A tyrosine set among glutamates, near the start of the chain, is the most distinctive residue of the helical site considered here. The target is an RNA polymerase sigma subunit from Erysipelotrichaceae, possibly a single domain of it, and the binder is a 94-residue minibinder. All structures and binding outcomes described here come from computation, not from experiment.

Target sequence: MDLEEMYEQHARQVYLYLLSLSHDAALSEDLTQETFLKASVKIRGFRHESTLSSWLCTIARNQYFDFCRGKKRDPAGDGSLVLQGMDDPRDLRVFACLHKLPEPYREIVWLRVYGLLSFAEIAEIFCRSESWSRVMYHRGRCRLRELWEREWEEDCHD

Starting binder: MSRERRRRFFFRLLRVFQEIVEEYGMSEEEADRVARLVARIAQRALRRRFSEDEALSLARRYAKEFIEAYRRNPRIRRVVVRYRGKILVEVIFE

Here is the predicted structure of the unmutated complex.
Amino acid sequence: MDLEEMYEQHARQVYLYLLSLSHDAALSEDLTQETFLKASVKIRGFRHESTLSSWLCTIARNQYFDFCRGKKRDPAGDGSLVLQGMDDPRDLRVFACLHKLPEPYREIVWLRVYGLLSFAEIAEIFCRSESWSRVMYHRGRCRLRELWEREWEEDCHD
Amino acid sequence: MSRERRRRFFFRLLRVFQEIVEEYGMSEEEADRVARLVARIAQRALRRRFSEDEALSLARRYAKEFIEAYRRNPRIRRVVVRYRGKILVEVIFE
């Protein structure tokens, strides 16, 4: 079985497994792809002691727990590597999409992403609860994603 | 359509990853770290509306920079990739 067949036959199962752990569709899609990149290297050591599905889900589970540990850690000092990309004018497309968001989503997304304010700080500005600011941010992200996906599809060639 | 395009992009990304693994003769441990970095760079680049070619180029470039740095300092546990002053990717390893 080549890697493309493995992905086609098992990616949905891996995705649904990750979704059951994370409850986050976007994260689960990201971790599914990461899982199959890692599987492409690890497959040489696969001893057929389990089903391929079980083996893939074990890799996926490890990726999810590594992601969770990464959120709890902030190592400092010599353990950090910073890589810097060149400037790119594509940020203008993001600004265009942001300007199309209705309020309060535009301001909340702006404050969170560019202002680097916590949800508690955003809630204070709007005189609302922290949970309200989280909900509004998620809704604003969804609306921004919809606007961006329309532009993405419009930019597609044959 | 966007699902099918994402799937095709993944196979292009897989080829880039495999080429780097072969080019550097990576150990399994090194390839694990590079796989996570490559996947997250590509995913974040596409979300920021980079073209597929640009996303693959960023992933290739930073994977190579990472593996060269990692071989000089295996204590690296955190990689931050910045673009225009903002964090594009932050990856933490065990």
């Amino acid at each position: 079985m080549d890697l493309e067949e493995m992905y086609e036959q098992h990616a949905r199962q891996v995705y649904l497994y990750l979704l059951s752990l994370s409850h986050d569709a976007a994260l689960s899609e990201d971790l599914t792809q990461e899982t199959f990149l890692k599987a492409s290297v690890k497959i040489r050591g696969f001893r057929h002691e389990s089903t391929l599905s079980s083996w893939l889900c074990t890799i996926a589970r490890n990726q999810y727990f590594d992601f969770c540990r990464g959120k709890k850690r902030d190592p400092a000092g010599d353990g950090s590597l910073v890589l810097q990309g060149m400037d790119d004018p594509r940020d203008l497309r993001v600004f265009a999409c942001l300007h199309k968001l209705p309020e309060p989503y535009r301001e909340i997304v702006w404050l969170r992403v560019y202002g680097l304010l916590s949800f508690a700080e955003i809630a204070e500005i709007f005189c609302r609860s922290e949970s309200w600011s989280r909900v509004m941010y998620h809704r604003g992200r969804c609306r921004l994603r919809e606007l961006w996906e329309r532009e993405w599809e419009e930019d597609c060639h044959d | 359509m966007s699902r099918e395009r994402r799937r095709r992009f993944f196979f292009r990304l897989l080829r880039v990853f495999q080429e780097i693994v072969e080019e550097y003769g990576m150990s399994e441990e090194e390839a694990d770290r590079v796989a996570r970095l490559v996947a997250r760079i590509a995913q974040r680049a596409l979300r920021r509306r980079f073209s597929e070619d640009e996303a693959l180029s960023l992933a290739r470039r930073y994977a190579k920079e990472f593996i060269e740095a990692y071989r000089r300092n295996p204590r690296i546990r955190r990689v931050v990739v910045r673009y225009r002053g903002k964090i594009l990717v932050e990856v933490i390893f065990e």

Each candidate carries one or more mutations in the binder and is compared with the parent, the best design up to that point. The starting design has no reliably predicted position on the target.

The first candidate, K86Q, is predicted to be neutral. It removes a positive charge from the binder's second strand, but the model cannot place the binder with either residue, so there are no contacts to compare. The starting design remains the parent.

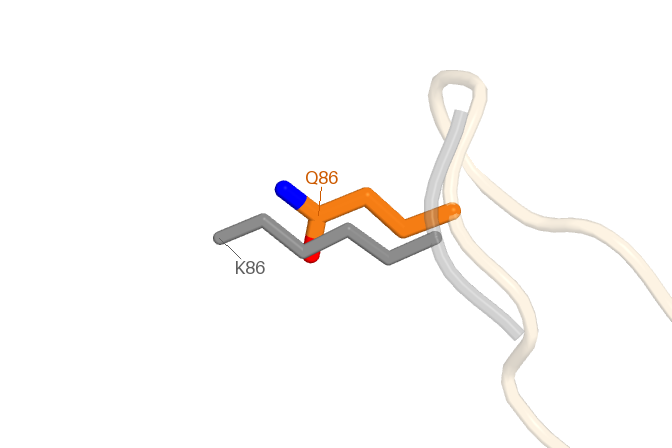
K86Q, with the old binder laid onto the new pose and the old side chain in gray, the new in orange; target residues, blue in close-ups, are too distant to appear here. Here and below, any dashes link polar atoms that lie close in one sampled model; the text counts only contacts that most of the models share.

With Q43G, predicted binding is greatly improved. The new glycine, in the binder's second helix, only grazes the target's Asp30. Since glycine has no side chain to offer, a reasonable inference is that removing the glutamine lets this helix settle against the target. This candidate becomes the parent.

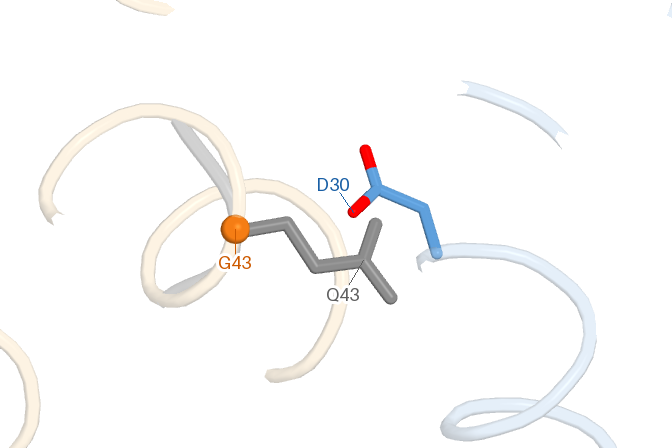
Q43G and the target's Asp30, with the old binder laid onto the new pose.

F50Y/R75Q/Y83K leaves predicted binding unchanged. In a binder loop, Phe50 rests against the target's Phe95, whereas Tyr50 finds no steady partner. Loop position 75 skims the target with either residue. On the first strand, Lys83 lies against the target's Asp88, replacing the tyrosine's faint contacts with Asp91 and Phe95. Losses and gains may cancel, and the parent is kept.

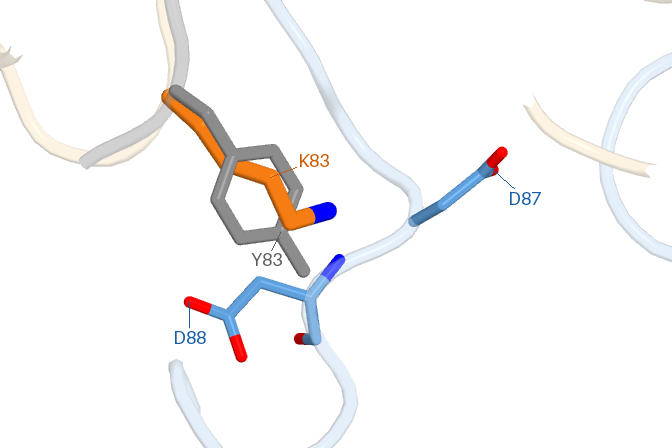
Y83K and the target's Asp87 and Asp88, with the old binder laid onto the new pose.

The mutation A42S is predicted to be beneficial. Neither alanine nor serine at this second-helix position holds a steady target contact, so any effect is probably indirect. The binder's Arg36 exchanges a salt bridge with the target's Asp66 for a hydrogen bond to the backbone of Gln63. The binder's Arg61 also meets the target's Tyr114, while its Tyr62 leaves Gln84. Ser42 is carried forward.

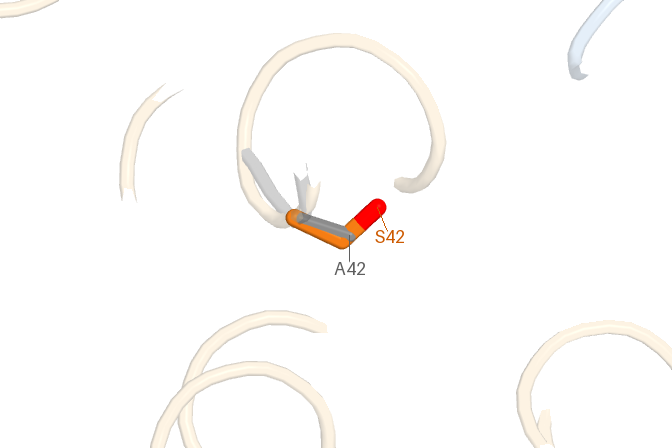
A42S, with the old binder laid onto the new pose and no target residue near enough to draw.

R36V is predicted to be deleterious. From the second helix, Arg36 forms a salt bridge with the target's Glu34 and reaches the Gln63 backbone, although it sits near the like-charged Lys38. Valine still touches Glu34 but can make neither polar bond. The pose shifts and the binder's Arg40 takes up a bridge to Glu34, apparently without making up the loss. Arg36 stays.

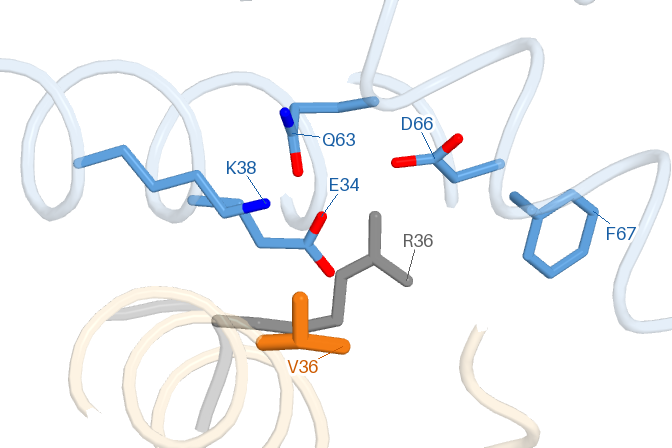
R36V with the target's Glu34, Lys38, Gln63, Asp66 and Phe67.

For R7P/G43Q/R75G/Y83F, predicted binding is sharply reduced. Proline in the first helix gives up Arg7's contact with the target's Tyr7 and its salt bridge to Glu8. Gly75 loses a bridge to the target's Asp78, and Phe83 loses the tyrosine's hydrogen bond to Glu107 and contact with Leu111. The restored Gln43 presses against the target's Asp30 and Gln33, perhaps crowding the interface. No single mutation can be blamed, and none is kept.

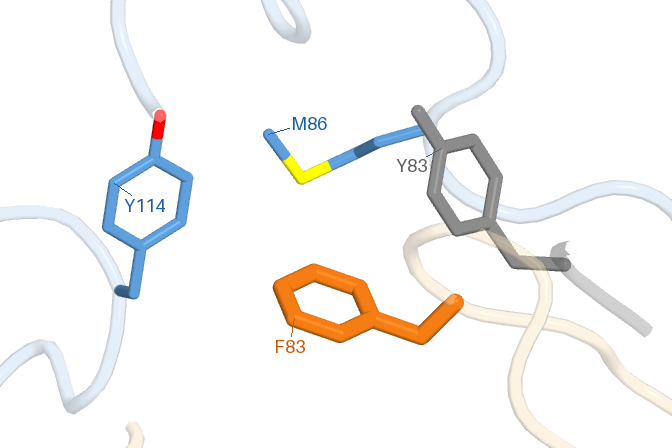
Y83F and the target's Met86 and Tyr114, with the old binder laid onto the new pose.

R7P/R75G/V80I/V89P is predicted to be deleterious. The salt bridges to the target's Glu8 and Asp78 are again lost, and proline, lacking a backbone NH, may also disturb the first helix. In the binder's strands, Ile80 no longer pairs with the backbone of the target's Leu81 and Leu83, and Pro89 drops the valine's contact with Leu116. The parent stands.

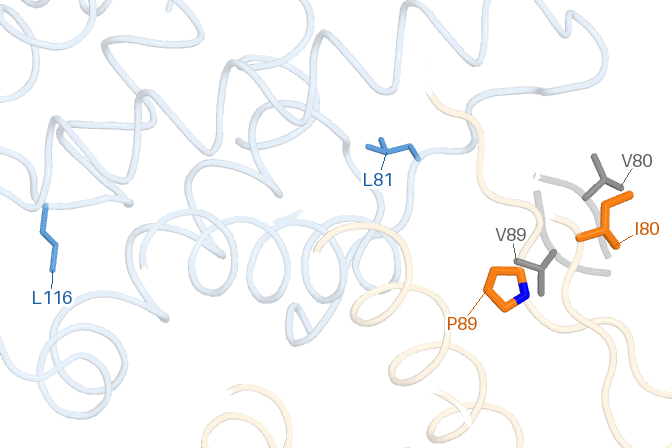
V80I and V89P with the target's Leu81 and Leu116.

Predicted binding is reduced by F17M. Phe17, on the first helix, covers both Leu37 and Val41 of the target, while methionine reaches only Leu37. The pose shifts, and new salt bridges appear as other contacts disappear. A broad, rigid ring seems to suit this hydrophobic patch better than a flexible chain, and Phe17 is retained.

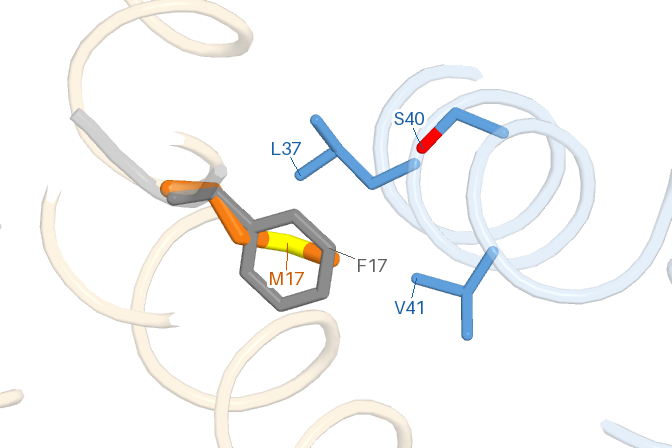
F17M with the target's Leu37, Ser40 and Val41.

On its own, V89P is predicted to be neutral. The second strand loses its contact with the target's Leu116, and the binder's Arg36 trades the Gln63 backbone for a bridge to Asp66. The Leu116 contact therefore looks dispensable, and the earlier decline with Pro89 more likely involves its companion mutations. The parent does not change.

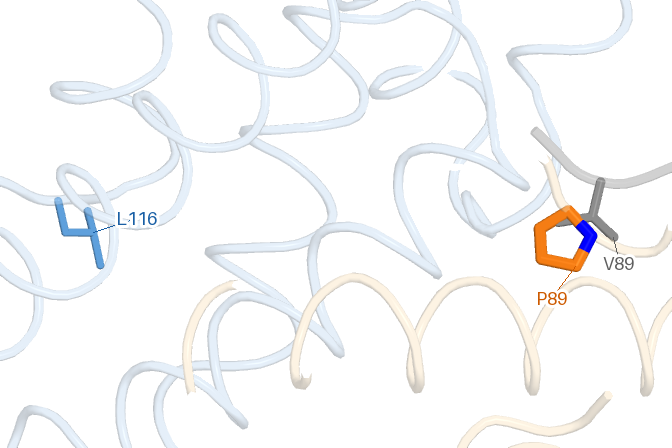
V89P with the target's Leu116.

R3Y/R40Q/F50Y/Y83E also leaves predicted binding unchanged. Position 3, in the first helix, touches the target only lightly before and after. Gln40, in the second, gives up a salt bridge to the target's Asp30, Tyr50 leaves Arg112 and Leu116, and Glu83 leaves Glu107 and Leu111. In the shifted pose, the binder's Tyr62 meets the target's Gln84 and hydrogen bonds to the Gly85 backbone, which may compensate. These mutations are set aside.

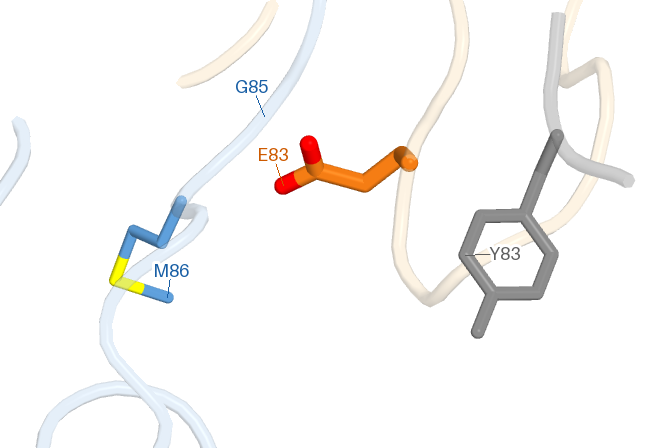
Y83E and the target's Gly85 and Met86, with the old binder laid onto the new pose.

With R7K/R48Y/R78K/E94Q, predicted binding is improved, and the pose shifts. Lys7 stays against the target's Tyr7 and bridges to Glu4 as well as Glu8. Lys78, on the first strand, preserves the bridge to the target's Asp74 and the backbone pairing with Gly79 and Leu81, and adds contact with Pro75. At the binder's C-terminus, Gln94 removes a negative charge near the target's Asp66, at the cost of a bridge to Arg69.

Tyr48, in the second helix, abandons all of the arginine's contacts, including hydrogen bonds to the target's Arg112 and Leu116 and a bridge to Glu121, so these appear nonessential. The gain cannot be assigned to one mutation, and all four enter the parent.

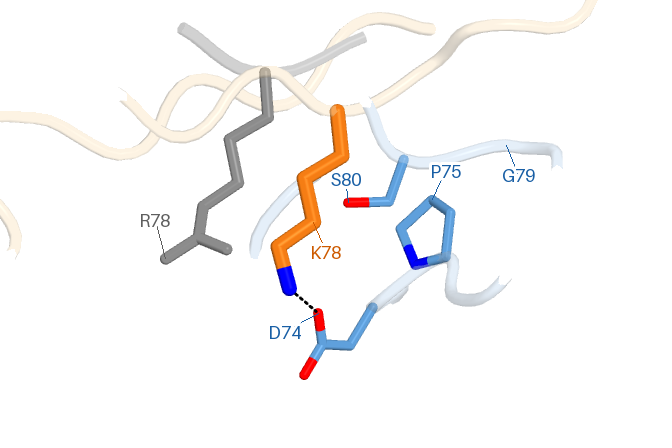
R78K with the target's Asp74, Pro75, Gly79 and Ser80.

The candidate F11Y/Y62E/V89P is predicted to be beneficial. On the first helix, Phe11 lies against the target's Leu3, Glu4 and Tyr7, while Tyr11 concentrates on Glu4 and adds a hydrogen bond to its backbone. Glu62, in the third helix, gives up contact with the target's Leu83, and position 89 has no steady partner either way. As the pose shifts, the binder's Glu28 meets the target's Lys42 and its Lys7 loses the Glu4 bridge. The tyrosine hydroxyl is a plausible contributor, but it is not tested alone. All three mutations are adopted.

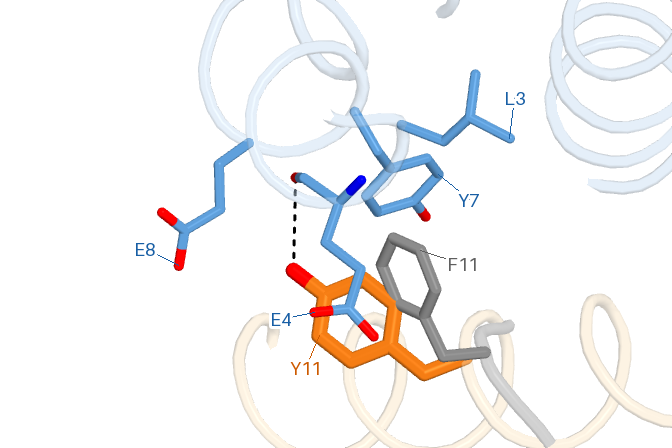
F11Y with the target's Leu3, Glu4, Tyr7 and Glu8.

F17H reduces predicted binding. Like methionine, histidine keeps the target's Leu37 but loses Val41, and the binder's Glu28 and Ala35 slip off Lys42 and Lys38, respectively. A smaller, more polar ring is apparently not enough, which suggests that the patch rewards hydrophobic coverage. The parent keeps its phenylalanine.

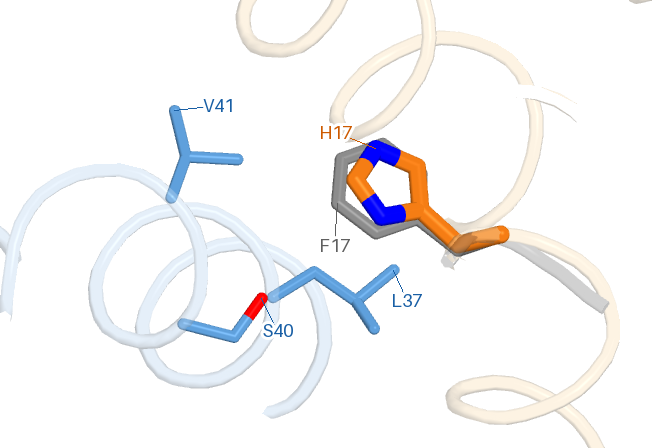
F17H with the target's Leu37, Ser40 and Val41.

F10L/F17P/R40L/F93W is predicted to be strongly deleterious. On the first helix, Phe10 spans the target's Tyr7, Gln33, Phe36 and Leu37, whereas leucine reaches only Tyr7 and Gln33. Pro17 still touches Leu37 and Val41 but may distort the helix. Leu40 loses the arginine's bridge to the target's Glu34 and its contacts with Asp30 and Phe67. Loop position 93 has no steady contact before or after. Several of these changes could contribute, and none is carried forward.

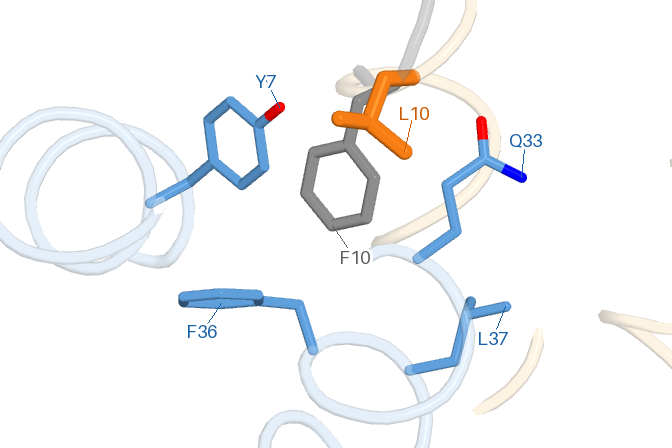
F10L with the target's Tyr7, Gln33, Phe36 and Leu37.

Predicted binding is reduced for E28L/R40E/E90D. Leu28, in the second helix, cannot form the glutamate's salt bridge with the target's Lys42. Glu40 loses the bridge to the target's Glu34 and brings a negative charge to an acidic patch. Asp90, on the second strand, only brushes the target's Lys71. Poorer charge matching along the second helix is a likely explanation, though the mutations are not separated. The parent is retained.

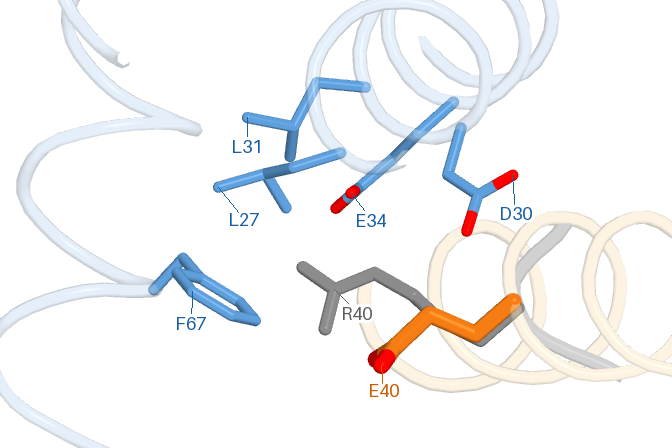
R40E with the target's Leu27, Asp30, Leu31, Glu34 and Phe67.

E90A is predicted to be neutral. The glutamate has no steady partner, and alanine merely skims the target's Gly77 and Asp78, so this position seems to contribute little. The parent again stays.

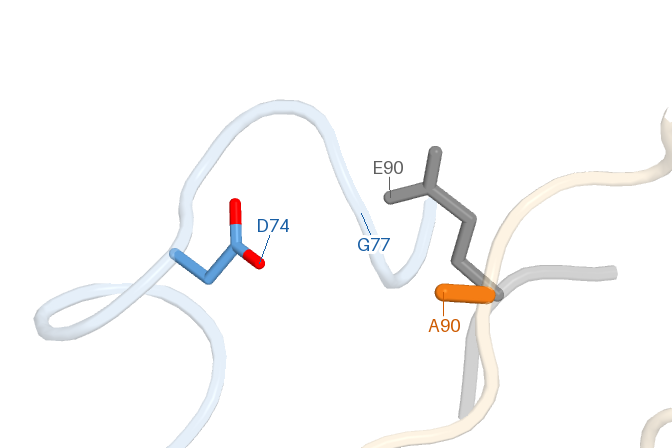
E90A with the target's Asp74 and Gly77.

The best design is therefore the parent established by F11Y/Y62E/V89P, carrying R7K/F11Y/A42S/Q43G/R48Y/Y62E/R78K/V89P/E94Q relative to the start. Its predicted binding is greatly improved, and its interface is modelled with confidence.

Final binder: MSRERRKRFFYRLLRVFQEIVEEYGMSEEEADRVARLVARISGRALRYRFSEDEALSLARREAKEFIEAYRRNPRIRKVVVRYRGKILPEVIFQ

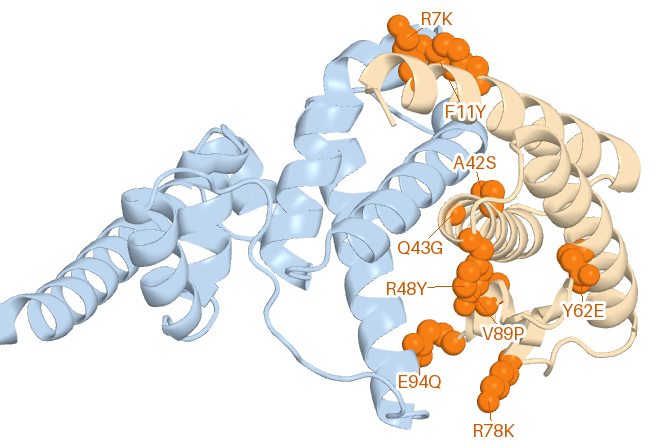
The final complex, with the target in pale blue, the binder in pale orange and the side chains that differ from the start as orange spheres.

The predictions favor a binder whose first two helices carry the interface. The first lays Phe10, Leu13, Leu14 and Phe17 over a hydrophobic patch centered on the target's Leu37. Phenylalanine is preferred to methionine or histidine at position 17, where it also covers Val41. At the patch's edge, the binder's Lys7 meets the target's Tyr7 and Glu8, Tyr11 bonds to the Glu4 backbone, and Arg6 pairs with Glu29.

The second helix matches the target's charges. Its Glu28 and Asp32 face the target's Lys42, while Arg36, Arg40 and Arg47 address the acidic Glu34 and Asp30. Of these, only Arg36 is tested alone, and a candidate containing Gln40 is tolerated. Small residues suit the closest approach, with alanines at 31, 35 and 39, and the predictions favor glycine at 43 and serine at 42. Binder contacts with the target's Leu116 region appear expendable. The predictions argue against proline in the first helix, thinner hydrophobic cover over the target's Leu37 and Val41, glutamine at binder position 43, and the loss or reversal of charges that pair across the interface.